Biochemist: The target is a ModE family transcriptional regulator from Spirochaetales: MDLKLKIYFVDEEGEKFMGAGVLWLLEGIRRHGSIRKAAKEMNLSYAKAHMMMRRLEESLGRQVLSRRKGGEAREGAVLTEYGEGFVETYLTFENEIKHFSKGSFAKFVARMDERFPE

The starting binder is a nanobody, numbered sequentially: QVQLQESGGGLVQAGGSLRLSCTTSGLDDDFYAVSWFRQAPGEEREFVGAIQSMGTYTDYADSVKGRFTISRDNAKNTFYLQMNSLKTEDTAVYYCAAVDSYYYSDASDQDYWGQGTQVTVSS

Structural biologist: Every structure and effect on binding here is a computed prediction, not a measurement.

Biochemist: What is the predicted effect of the binder substitution F31L on binding?

Structural biologist: Negative. Phe31, in CDR1, rests against target Ala20, Gly21, Trp24 and Met42. Leucine may cover that patch less well, but the variant cannot be placed reliably. The starting design remains the template, our best so far.

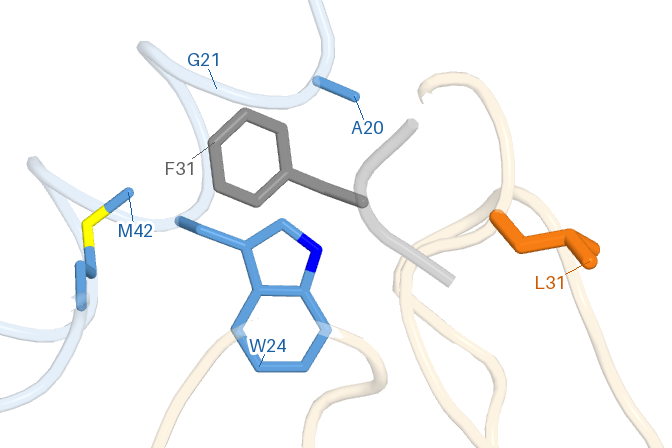
F31L overlaid on the earlier pose, with the old side chain gray, the new one orange, and target Ala20, Gly21, Trp24 and Met42 blue. In every panel, a dashed line is a polar contact in that particular model; the text goes by what most predictions agree on, which may be fewer bonds.

Biochemist: Does the D109Y variant hold the target more tightly?

Structural biologist: As modelled, yes. Asp109, in CDR3, only grazes target Asn95 and Lys102. Tyrosine hydrogen-bonds to Asn95 and lies against it and target Lys98, probably burying more surface. Binder Gln52 also gains contact with target Met42. This becomes the template.

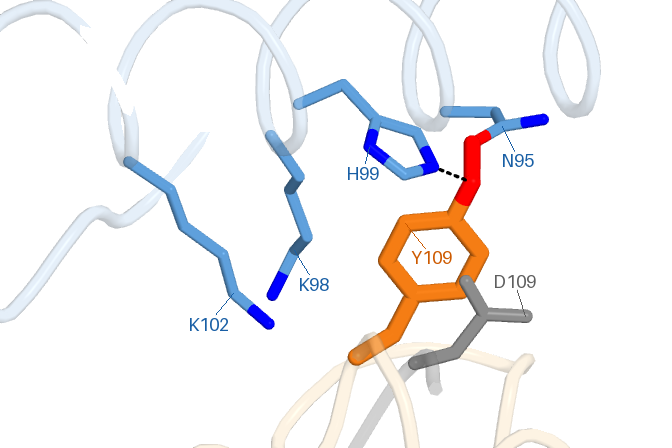
D109Y beside target Asn95, Lys98, His99 and Lys102.

Biochemist: Is M54Q+Y109E a better binder than the template?

Structural biologist: No, it is predicted to be far poorer. Met54, in CDR2, only brushes target Met42 and Asn43, so I suspect the loss of the Tyr109 ring from target Asn95 and Lys98. With paired substitutions and no dependable structure, that stays a guess.

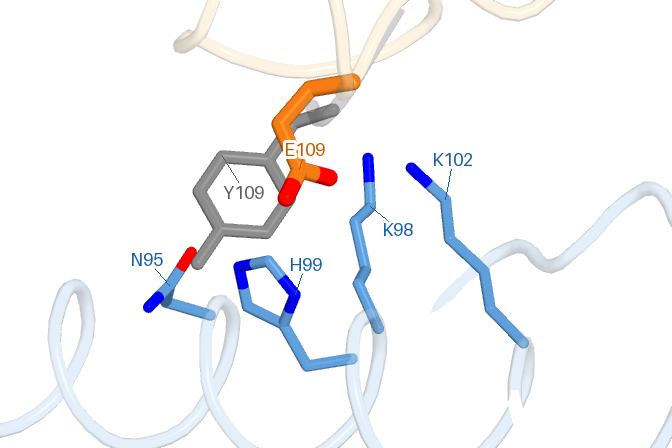
Y109E beside target Asn95, Lys98, His99 and Lys102.

Biochemist: Consider D100Q. Does it raise, lower or preserve binding?

Structural biologist: It lowers predicted binding sharply. Asp100, in CDR3, forms salt bridges with target Lys4 and Lys98. The variant's placement is uncertain, but neutral glutamine cannot form those bridges, which suggests the charge matters.

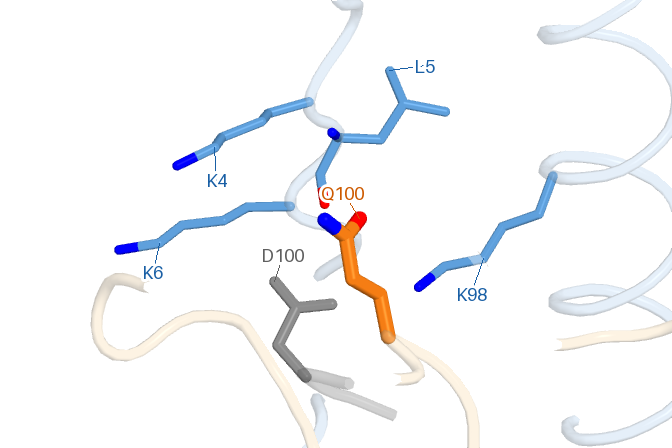
D100Q with target Lys4, Leu5, Lys6 and Lys98.

Biochemist: Does Y102R+Y103T leave binding unchanged?

Structural biologist: No, computed binding falls steeply, and no trustworthy arrangement emerges. In CDR3, Tyr102 lies against target Leu23, Trp24 and Glu27 and hydrogen-bonds to Arg31. Binder Tyr103 contacts target Leu91 and Asn95, hydrogen-bonding to the Leu91 backbone. Both rings go at once, so this round cannot apportion the loss.

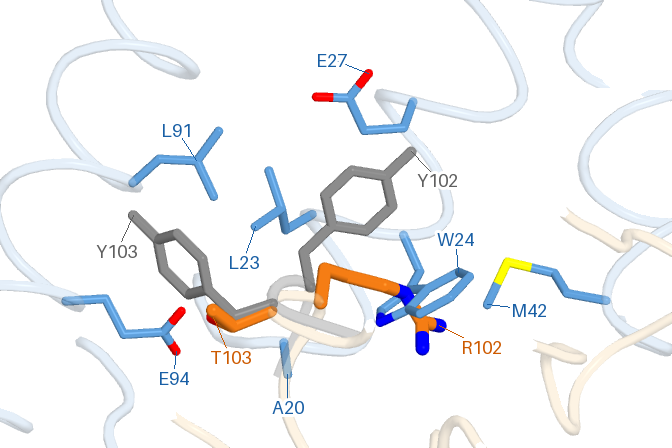
Y102R+Y103T overlaid on the earlier pose, near target Leu23, Trp24, Glu27 and Leu91.

Biochemist: What is the expected effect of Y57R on binding?

Structural biologist: Strongly negative. Tyr57, in CDR2, sits against target Trp24, Arg31 and Glu41. Arginine removes the aromatic ring and might be repelled by Arg31, though its own contacts are too uncertain to read.

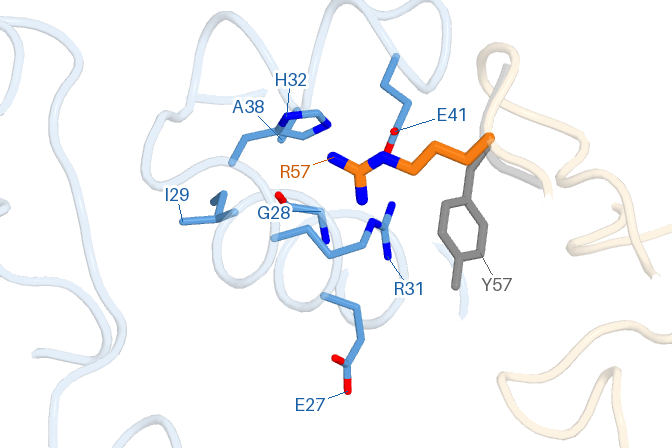
Y57R overlaid on the earlier pose, near target Glu27, Arg31 and Glu41.

Biochemist: Does Y102R alone tighten the binder's grip?

Structural biologist: Seemingly not; the predicted grip loosens greatly, with no reliable docking even though Tyr103 remains. A charged side chain probably replaces the ring poorly beside the target's hydrophobic Leu23 and Trp24, despite its nearby Glu27.

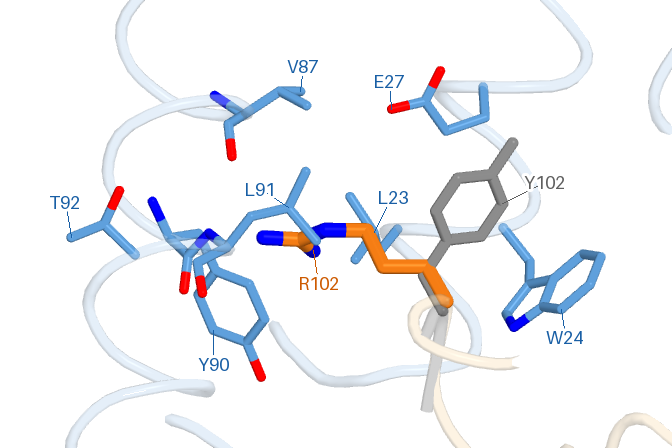
Y102R overlaid on the earlier pose, near target Leu23, Trp24, Glu27 and Leu91.

Biochemist: Is Y32V+Y102I a better binder than the template?

Structural biologist: No, they are predicted to be on par, so the template stays. In CDR1, Tyr32 contacts target Ala20, Gly21 and Trp24, while valine makes no lasting contact. Binder Ile102 loses the hydrogen bond to target Arg31 but keeps Leu23, Trp24 and Glu27 and adds Leu91. Hydrophobic bulk may suffice there, although other shifts could compensate, including a new backbone hydrogen bond from binder Phe31 to target Trp24.

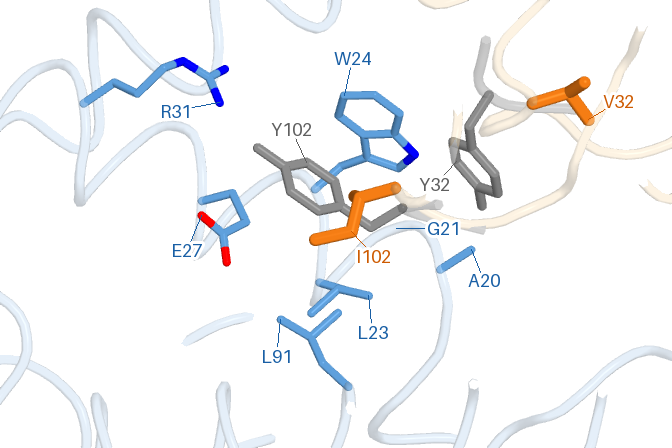
Y32V+Y102I with target Ala20, Gly21, Leu23, Trp24, Glu27, Arg31 and Leu91.

Biochemist: Does Y102N raise, lower or preserve binding?

Structural biologist: It lowers predicted binding. Asparagine still touches target Leu23 and Trp24 but loses Glu27 and Arg31, and binder Tyr103 stops packing against target Leu91. Despite new contacts elsewhere, a small polar side chain seems a poor fit.

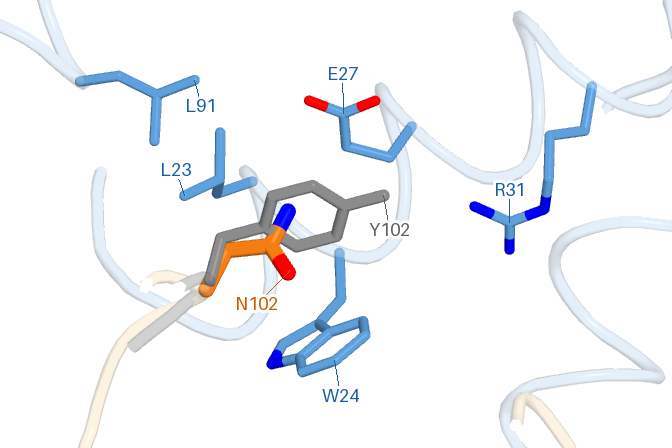
Y102N with target Leu23, Trp24, Glu27, Arg31 and Leu91.

Biochemist: Does Y109L leave binding unchanged?

Structural biologist: No, modelled binding goes up. Leucine gives up tyrosine's contacts with target Asn95, keeps Lys98 and adds His99. The hydrogen bond therefore looks dispensable, and nonpolar packing along this helix may be what counts. Leu109 enters the template.

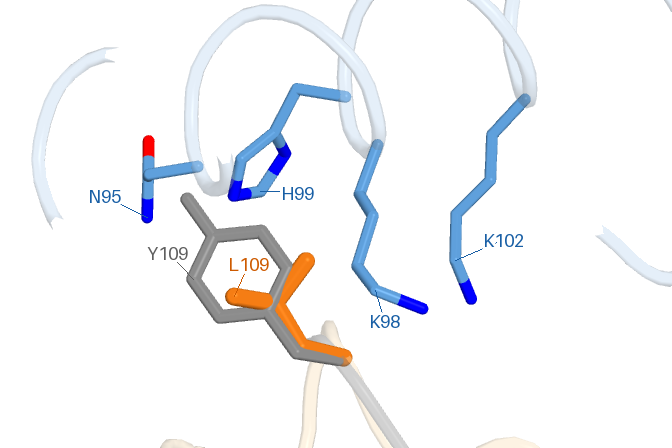
Y109L beside target Asn95, Lys98, His99 and Lys102.

Biochemist: What is the computed effect of Y112R?

Structural biologist: Neutral. Tyr112, in CDR3, leans on target Lys4, whereas arginine merely skims Asp2, Leu3 and Lys4. That lysine loses its salt bridge to binder Asp100 and gains one to Asp30, perhaps an even trade. The template keeps tyrosine.

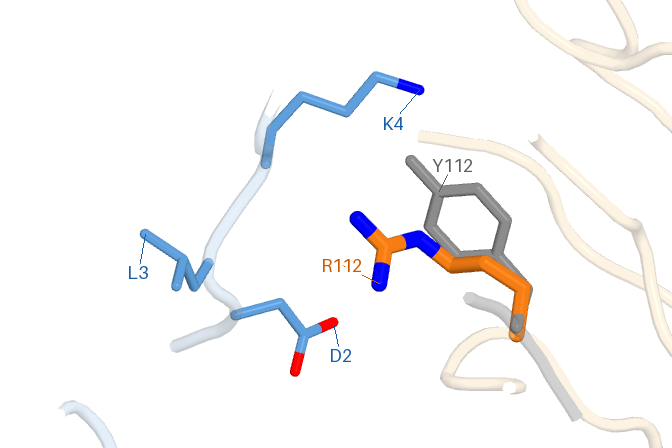
Y112R near target Asp2, Leu3 and Lys4.

Biochemist: Does the M54R variant hold on more tightly?

Structural biologist: Seemingly not; its predicted grip stays similar, even with a new salt bridge from binder Asp28 to target Lys6. Both methionine and arginine scarcely reach target Met42 and Asn43, suggesting a peripheral position. The substitution is not kept.

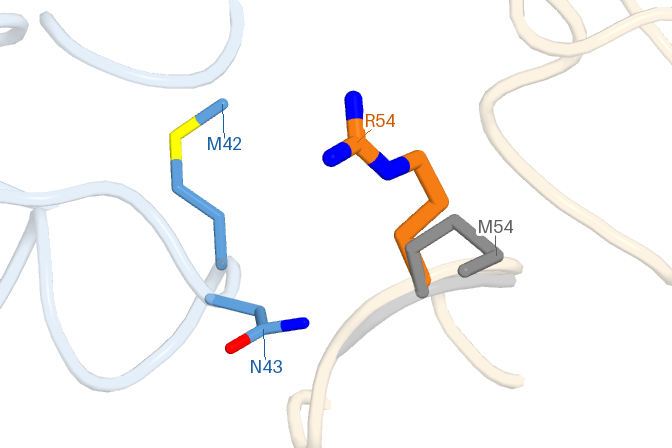
M54R near target Met42 and Asn43.

Biochemist: Is F31Y+V99I a better binder than the template?

Structural biologist: Yes, it is predicted to be better, and both substitutions carry forward. In the outgoing template, Phe31 has no persistent contact. Tyr31 settles against target Ala20, Gly21 and Met42, while binder Tyr32 leaves the first two. Position 99, in CDR3, has no steady contact as valine or isoleucine, but could act indirectly, so neither substitution earns sole credit.

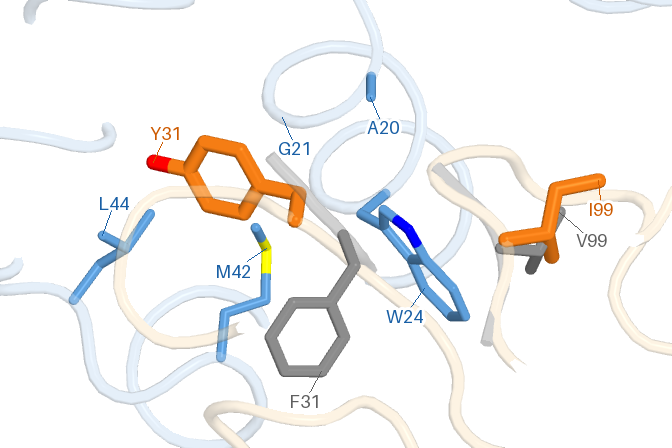
F31Y+V99I, with the old binder overlaid on the new pose, near target Ala20, Gly21, Trp24 and Met42.

Biochemist: Consider Y32M. Does it raise, lower or preserve binding?

Structural biologist: It preserves predicted binding. Neither tyrosine nor methionine engages the target consistently here, plausibly because binder Tyr31 now occupies the neighboring patch. The template stands.

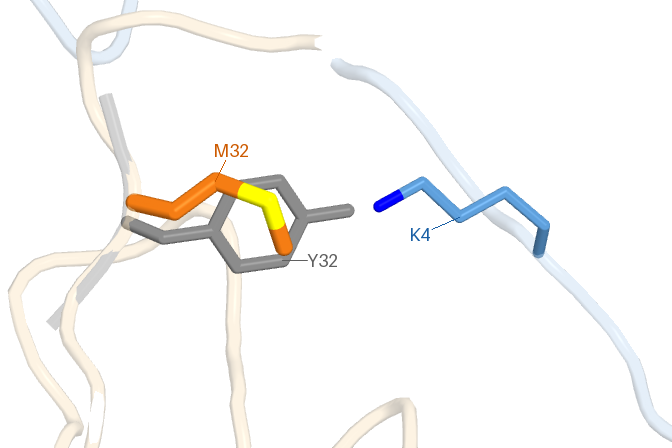
Y32M near target Lys4.

Biochemist: Does Q52G+D106S leave binding unchanged?

Structural biologist: No, expected binding goes down. Gln52, in CDR2, presses against target Trp24, which glycine hardly reaches. Asp106, in CDR3, lightly touches target Asn95 and His99, while serine holds no contact. Binder Asp111 gains a salt bridge to target Lys98, apparently not enough. Lost Trp24 packing is a plausible cause, though neither substitution is tested alone.

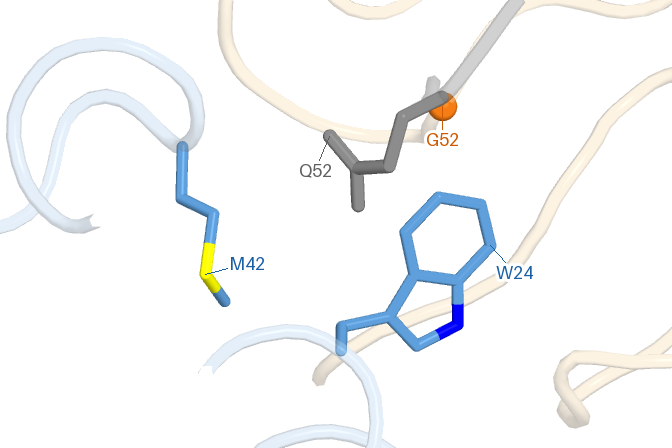
Q52G beside target Trp24 and Met42.

Biochemist: Which design is best overall?

Structural biologist: The one carrying F31Y+V99I+D109L, predicted to bind far better than the start: QVQLQESGGGLVQAGGSLRLSCTTSGLDDDYYAVSWFRQAPGEEREFVGAIQSMGTYTDYADSVKGRFTISRDNAKNTFYLQMNSLKTEDTAVYYCAAIDSYYYSDASLQDYWGQGTQVTVSS

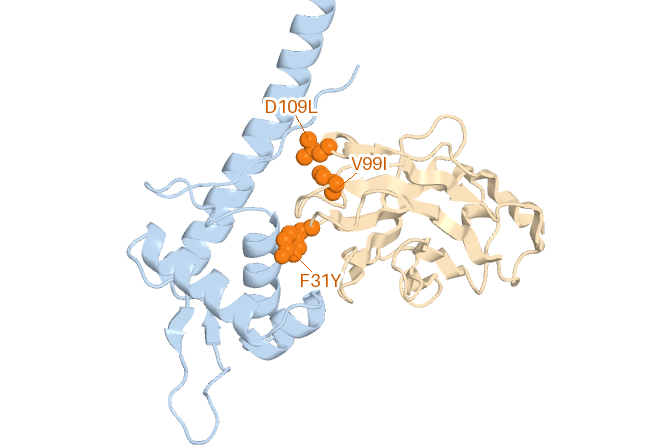
The final complex, with the target pale blue, the binder pale orange and side chains that differ from the start as orange spheres.

Biochemist: What does this target want from a binder?

Structural biologist: The predictions favor surrounding target Trp24, here with binder Ala33, Gln52, Tyr57, Tyr102 and Tyr104. Around that core, binder Tyr31 covers target Ala20, Gly21 and Met42, binder Tyr103 meets target Leu91 and Asn95, and binder Thr56 pairs backbones with target Glu41.

On the binder, they favor aromatic rings at 31 and 57, and tyrosine or possibly another bulky hydrophobic residue at 102. Charge depends on position: Asp100 is favored opposite target Lys98, yet at 109, beside the same lysine, leucine beats tyrosine, which beats aspartate. Positions 54 and 112 look more tolerant, as does 32 alongside Tyr31.

They argue against leucine at 31, arginine at 57 or 102, asparagine at 102 and glutamine at 100. Glycine at 52, threonine at 103 and glutamate at 109 also look risky, though each appears only within a pair of substitutions.